The target is the small ribosomal subunit protein bS16 from Planctomycetota. Its binding site combines strands bearing hydrophobic side chains, helices rich in charged ones, and nearby loops.

Target sequence: MAVKIRMTRMGRRHRPFFRINAVESKTSRDGRILEKLGHYDPIEKNAEKQLVLNLERIKFWMGQGAVPSETVAEILVRQGVECPQLAAKQARRDRARKTARKLGKPFTKAEKEAAAKAAEAAKAGEASA

The binder is an antibody Fv, starting from: VH: QITLKESGPTLVKPTQTLTLTCTFSGFLPGGDVETDSWIRQPPGKALEWLALITILGNSHNNPSLKSRLTVTKDTSKNQVVLTMTNMDPVDTATYYCARGETDGPPEYWGQGTLVTVSS VL: DIQMTQSPSSLSTSVGDRVTITCRASQGIDDKLAWYQQKPGKAPKLLIYEASTLQSGVASRFSGSGSGTDFTFTISSLQPEDVATYFCQQYDNNIWTFGQGTKLEIK

Modelled complex:
């Protein structure tokens, strides 16, 4: 069973309120709610009531392979919870950057554009020589 | 069904600050939570992503423009605001706001507003 | 950031022909790729997301495939109304990138 940890808009009309749930992952957006894991109330002024998380149950589901949405993952990282999916994405990017720099290759868009301009300039100089 | 409308000035002088507001009518179906974004397109050129903002008010900006961009969200007004400092003629473009699901791409787009930067 | 290289930059073909457009990411993005159609003076329209999932209301002649770094967009039989510019976009993280676009014309 594939499980995601997602936010869902809830509550009364014209009052934003969001629930954080473990949900069964399906091709449709109608995945079954498996467990309520917290909420976010953007207009609540008391910080302890604005964002409420059951971190123990969130960690349990993640240990079972549940994937948090990007928004939930950002919350979890701020709460000191390791998010393997975000860490894996960052690790892939760091390896690609390190490999490009080790080989003297450009990595960022600006670096690639500069290298392309330098290559065109070198061709032009070579042709005239 | 949701609709999006960009509003703000259409003519800006170099060095001025651009402020655009996106007003949403409605929400994503099925209780889905949104990610909102700003994209621009110079006349006849490619689309360029500027920034996104989550329901938490966390923004992520295009790294090549990051210090010039500020994006804020007012969830109660269903509005997102883009501020872009130190405008230059190369920033002349049609500016779009868009809304999609969290972890999804922009699905609903505004009609766009052409912003011309010239003296 | 992740660079998206789209090919070809333009093409001209006939009604009924099969059209293929490719998009390559500078690093793996799993299936987090979208395809858009844009007609002159209009906002882009989402056609495909998650590399191969057709957006609701989009004609079945449009399709997408690929994962990782190499992605393909196909129109099985070109129609006159498909004249547009097509863009790919990666959304694998919270820093998004569009391809440069492919302008599609009919001979």
């Amino acid at each position: 069973m594939a499980v995601k940890i997602r936010m869902t808009r809830m509550g009364r009309r014209h009052r934003p309120f969001f629930r954080i749930n473990a949900v069964e992952s399906k091709t449709s957006r109608d995945g079954r709610i498996l467990e309520k894991l917290g909420h976010y109330d953007p207009i609540e002024k008391n910080a302890e009531k604005q964002l409420v998380l059951n971190l123990e149950r969130i960690k349990f589901w993640m240990g079972q392979g549940a994937v948090p949405s990007e928004t939930v993952a950002e919350i979890l990282v701020r709460q000191g919870v390791e998010c393997p999916q975000l860490a894996a994405k960052q690790a892939r990017r760091d390896r690609a950057r390190k490999t490009a720099r080790k080989l003297g290759k450009p990595f960022t868009k600006a670096e690639k554009e500069a290298a392309a301009k330098a290559a065109e300039a070198a061709k032009a100089g070579e042709a005239s020589a | 069904q949701i609709t999006l409308k960009e509003s703000g000035p259409t003519l800006v002088k170099p060095t001025q600050t651009l402020t655009l507001t996106c007003t949403f009518s409605g929400f994503l179906p099925g209780g889905d939570v949104e990610t909102d974004s700003w994209i621009r397109q110079p006349p006849g050129k490619a689309l360029e992503w500027l920034a996104l903002i989550t329901i938490l008010g966390n923004s992520h900006n295009n790294p090549s423009l990051k210090s010039r961009l500020t994006v804020t969200k007012d969830t109660s007004k269903n509005q997102v605001v883009l501020t872009m400092t130190n405008m230059d003629p190369v920033d002349t473009a049609t500016y779009y706001c868009a809304r999609g699901e969290t972890d999804g791409p922009p699905e609903y787009w505004g009609q766009g507003t052409l912003v011309t930067v010239s003296s | 950031d992740i660079q998206m290289t789209q090919s070809p930059s333009s093409l001209s073909t006939s009604v009924g022909d099969r059209v293929t457009i490719t998009c390559r990411a500078s690093q793996g993005i799993d299936d987090k790729l979208a395809w858009y159609q844009q007609k002159p003076g209009k906002a882009p329209k989402l056609l495909i997301y998650e590399a191969s999932t057709l957006q609701s209301g989009v004609a079945s002649r449009f399709s997408g495939s690929g994962s990782g770094t190499d992605f393909t967009f196909t129109i099985s039989s070109l129609q006159p109304e498909d004249v547009a510019t097509y863009f790919c976009q990666q959304y694998d993280n919270n820093i998004w990138t569009f391809g440069q676009g492919t302008k599609l014309e009919i001979k």

All structures and binding outcomes here are computational estimates, and none has been measured. Numbering runs sequentially along each chain, and binder residues are marked VH or VL.

In the starting model, VH Phe27, Gly31 and Glu34 of CDR-H1 gather around target Arg9, while VH Val33 and Ile55 cover target Met7 and Phe18. CDR-H2 and CDR-H3 meet the target between Ser69 and Ile75, and VL faces a series of lysines and arginines. Each trial is compared with the parent sequence, meaning the best design so far.

Trial 1, VH Leu56Asn in CDR-H2, is predicted to destabilize the complex. The leucine nestles against target Tyr40, Thr71 and Ile75, a largely nonpolar patch that probably offers an amide little in return for shedding water. The variant cannot be placed reliably, so its contacts are unknown. Leucine stays.

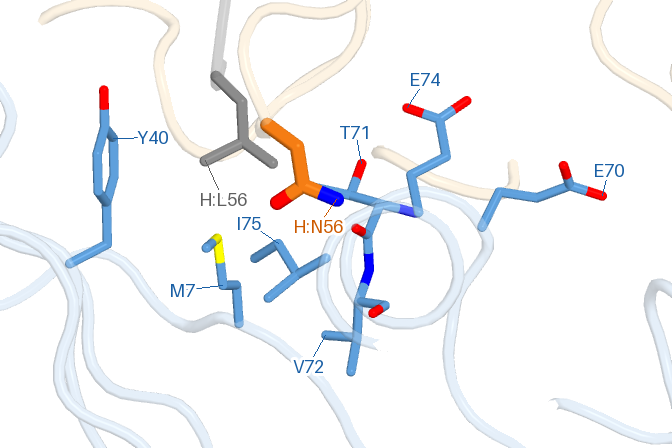
VH Leu56Asn, with the old side chain in gray, the new one in orange, and target residues including Tyr40, Thr71 and Ile75 in blue. The close-ups each come from a single predicted structure, whose polar contacts are dashed; the description keeps to bonds found in a majority of the models.

Trial 2 pairs VH Asn58Phe in CDR-H2 with VH Thr102Asp in CDR-H3, and predicted affinity is much higher. The asparagine's hydrogen bond to target Glu74 gives way to a ring lying against Glu74, Ile75 and Arg78. Where the threonine only grazes target Ser69, Glu70 and Thr71, the aspartate hydrogen-bonds to Ser69 and to both the side chain and backbone of Thr71. A carboxylate suits such hydroxyl and amide donors at the start of a helix. The binder also shifts, and the gain cannot be assigned to either mutation alone. Both enter the parent sequence.

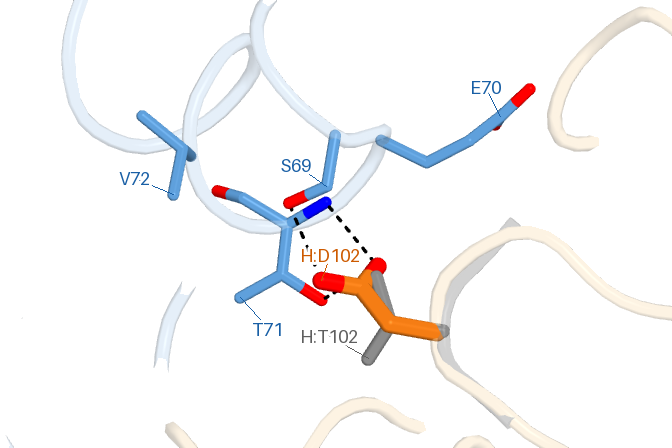
VH Thr102Asp beside target Ser69, Glu70, Thr71 and Val72.

In trial 3, VH Phe58Trp is expected to enhance affinity. Both rings rest on target Glu74, Ile75 and Arg78, but the larger indole may cover the isoleucine and the aliphatic stems of its charged neighbors more fully. Elsewhere, VL Gln27 gains contact with target Arg93, while VH Leu56 parts from target Met7 and Leu51. Tryptophan is carried forward.

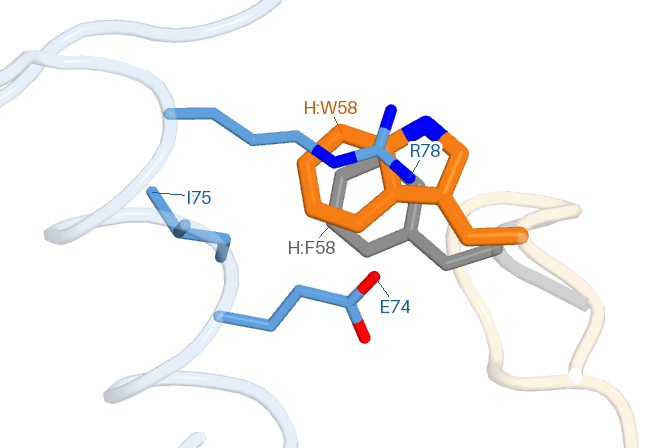
VH Phe58Trp with target Glu74, Ile75 and Arg78.

Trial 4, VL Asp92Met in CDR-L3, leaves predicted affinity about the same. The aspartate has a salt bridge to target Arg92 and a backbone hydrogen bond to Lys89, whereas methionine finds no lasting contact. Those polar interactions may be worth little more than the interactions with water that replace them. The parent sequence keeps aspartate.

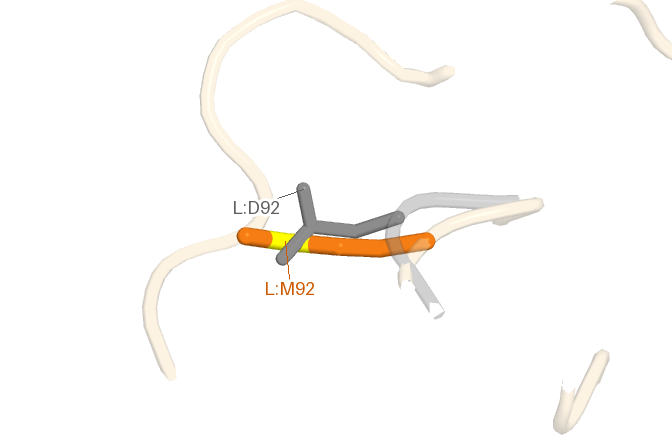
VL Asp92Met, with no target residue near enough to be drawn.

With VL Gln27Leu in CDR-L1, trial 5 shows no appreciable change in predicted affinity. Glutamine leans on target Arg93, and leucine reaches Arg92 as well. Extra nonpolar contact with these flexible, charged side chains apparently adds little, and the mutation is set aside.

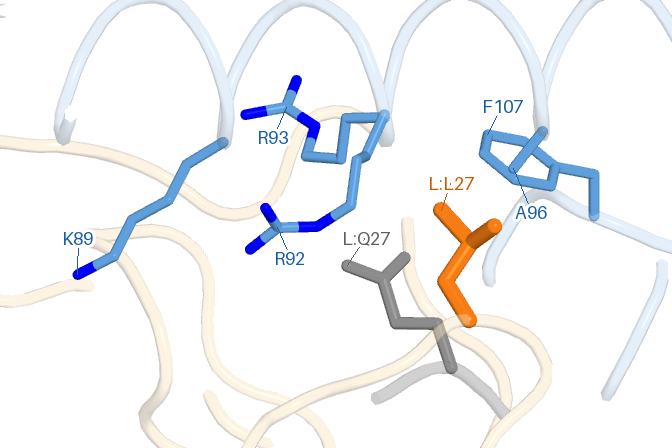
VL Gln27Leu near target Lys89, Arg92, Arg93, Ala96 and Phe107.

Trial 6 makes VH Asp102Tyr, which is predicted to destabilize the complex severely. Tyrosine keeps a hydrogen bond to target Ser69 and touches Arg6 and Thr71, but the hydrogen bonds to Thr71 disappear and the binder moves. Added bulk seems a poor substitute for the aspartate's compact polar fit, so aspartate remains.

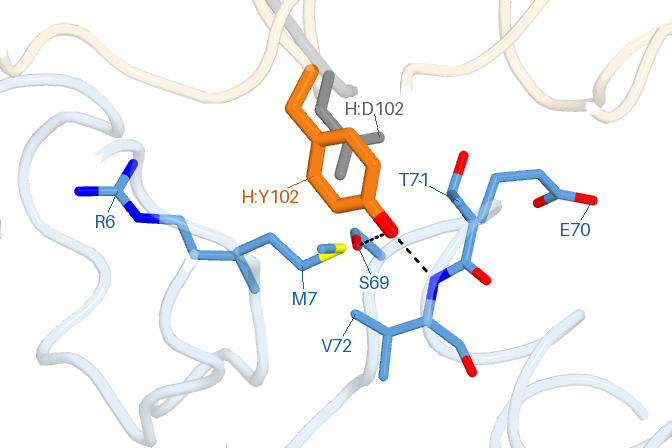
VH Asp102Tyr among target Arg6, Met7, Ser69 and Thr71.

For trial 7, VH Glu34Tyr in CDR-H1, predicted affinity is far lower. Glutamate forms a salt bridge with target Arg9, while the neutral tyrosine has no consistent partner. VH Phe27 also leaves that arginine, and framework residue VH Thr75 loses target Pro16 and Phe18. The charge pair may therefore help seat this whole side of the interface. Glutamate is retained.

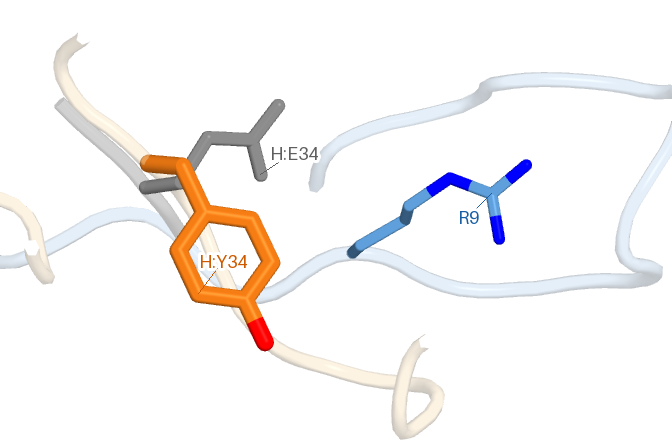
VH Glu34Tyr and target Arg9.

Trial 8 combines VH Gly31Arg with VH Leu56Gly and is expected to reduce affinity. The new arginine preserves the backbone hydrogen bond to target Arg9 but brings its positive charge up against target Arg29. At VH 56, glycine gives up the leucine's packing with target Tyr40 and Ile75, leaving only a faint touch on Tyr40. Repulsion, lost packing or both could be responsible, and neither mutation is kept.

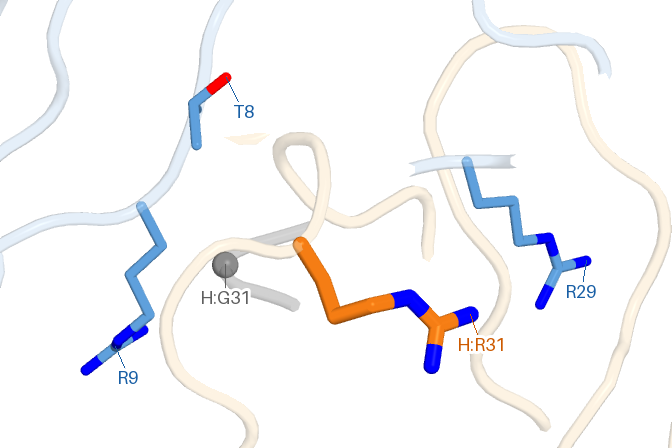
VH Gly31Arg alongside target Thr8, Arg9 and Arg29.

VH Asp102Gly, in trial 9, is expected to reduce affinity sharply. Without a side chain, the position loses its hydrogen bonds to target Ser69 and Thr71, and the binder settles differently. Since both glycine and tyrosine fare badly, the missing carboxylate is a likelier explanation than crowding alone. The parent sequence is unchanged.

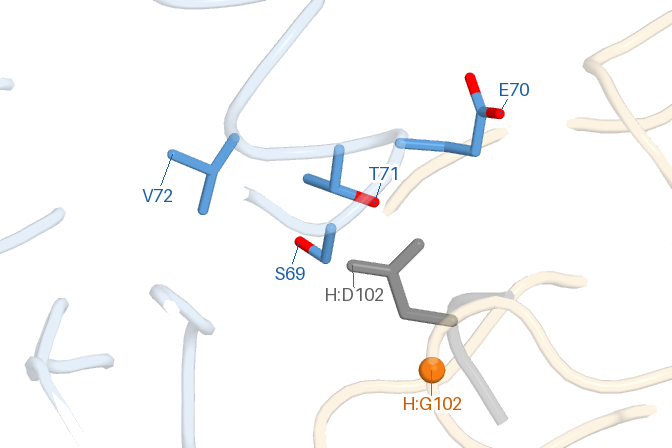
VH Asp102Gly with the target stretch from Ser69 to Val72.

Trial 10 introduces VH Gly31Met and VH Trp58Tyr, which together are predicted to destabilize the complex greatly. Methionine only brushes target Arg29, and the glycine's backbone hydrogen bond to Arg9 is lost. CDR-H1 contacts rearrange, with VH Asp32 engaging target Arg9 as VH Phe27 lets go. Tyrosine meets the same target residues as tryptophan, Glu74, Ile75 and Arg78, though with a smaller ring. The two effects cannot be separated, and both mutations are dropped.

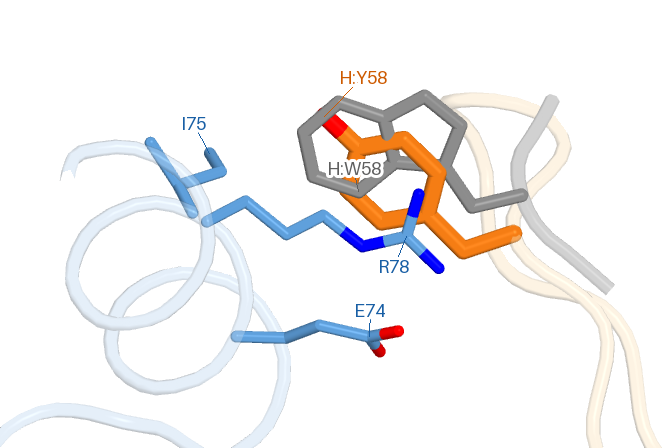
VH Trp58Tyr facing target Glu74, Ile75 and Arg78.

Trial 11, VH Gly31Asp, is predicted to be roughly neutral. Aspartate maintains the backbone bond to target Arg9 and adds contact with Thr8 and a salt bridge to Arg6. VH Asp32 also pairs with that arginine, but VH Asp103 loses its own bridge to it, so the changes may amount to an exchange of partners. Glycine stays in the parent sequence.

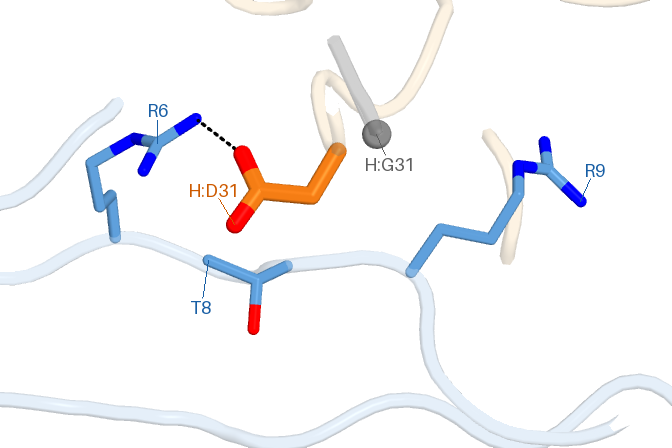
VH Gly31Asp next to target Arg6, Thr8 and Arg9.

In trial 12, VH Thr54Arg in CDR-H2 is predicted to stabilize the complex. Threonine scarcely reaches target Thr71 and Glu74, whereas the longer arginine lies against Glu70. No salt bridge is modelled, but a positive charge plausibly suits this acidic spot, where VH Asp103 also sits close to target Glu70. The gain comes despite VH Ile55 losing target Met7 and VH Asp103 losing its bridge to target Arg6. Arginine joins the parent sequence.

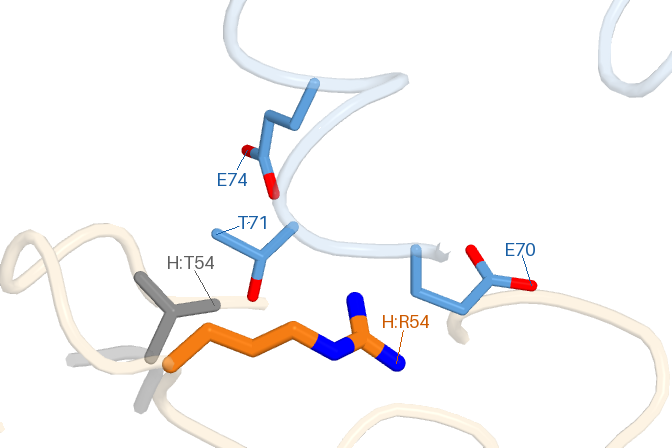
VH Thr54Arg beside target Glu70, Thr71 and Glu74.

Trial 13 makes VH Asp32Met in CDR-H1, and predicted affinity hardly moves. A marginal contact with target Met7 is replaced by packing against Arg29, and VH Ile55 regains target Met7. These added contacts bring no evident benefit, so the mutation is not adopted.

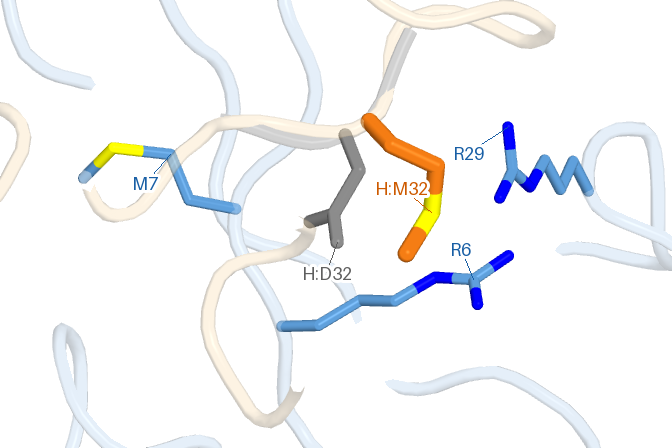
VH Asp32Met near target Arg6, Met7 and Arg29.

With VH Asp102Arg in trial 14, predicted affinity is much lower. Arginine abandons the hydrogen bonds to target Ser69 and Thr71 and sits near Arg6 and Arg29, which probably repel it. Neighboring VH Asp103 takes up hydrogen bonds to target Thr71, apparently without making up the loss. Aspartate is kept.

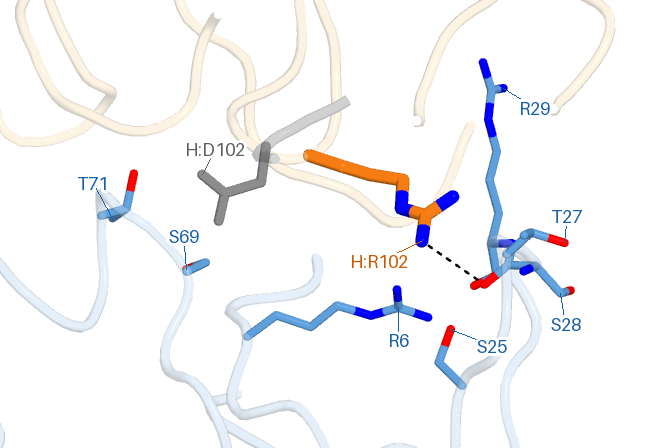
VH Asp102Arg among target Arg6, Arg29, Ser69 and Thr71.

The best design of the series carries VH Thr54Arg, Asn58Trp and Thr102Asp, with VL unchanged. Its predicted affinity is far higher than that of the starting design, and its interface is modelled with confidence.

Final sequence: VH: QITLKESGPTLVKPTQTLTLTCTFSGFLPGGDVETDSWIRQPPGKALEWLALIRILGWSHNNPSLKSRLTVTKDTSKNQVVLTMTNMDPVDTATYYCARGEDDGPPEYWGQGTLVTVSS VL: DIQMTQSPSSLSTSVGDRVTITCRASQGIDDKLAWYQQKPGKAPKLLIYEASTLQSGVASRFSGSGSGTDFTFTISSLQPEDVATYFCQQYDNNIWTFGQGTKLEIK

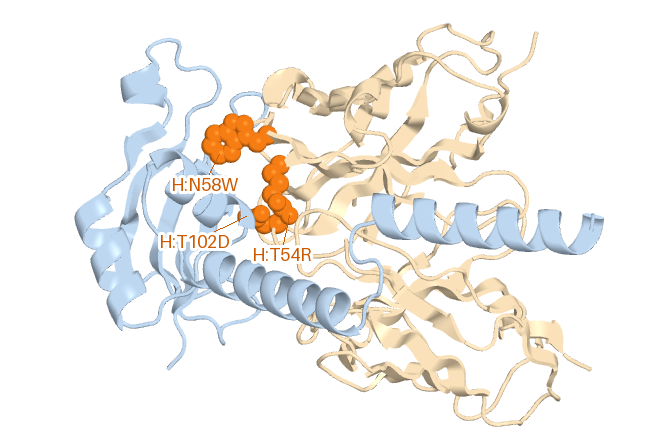
The whole final complex, with the target in pale blue, the binder in pale orange, and side chains that differ from the start as orange spheres.

Against this target, the predictions favor two acidic anchors: aspartate at VH 102, hydrogen-bonded to target Ser69 and Thr71, and glutamate at VH 34, paired with target Arg9. In CDR-H2 they favor a large aromatic at VH 58, with tryptophan ahead of phenylalanine over target Glu74, Ile75 and Arg78. Nearby, they prefer a nonpolar leucine at VH 56 against target Tyr40 and Ile75, and a long, positive arginine at VH 54 beside target Glu70.

VH 31 accepts glycine or aspartate, both of which keep the backbone bond to target Arg9, while VH 32, VL 27 and VL 92 tolerate the hydrophobic replacements tried without gaining from them. The predictions argue against replacing either acidic anchor, giving up the nonpolar side chain at VH 56, or placing positive charge near target Arg6 and Arg29, although that charge is only ever seen alongside other losses.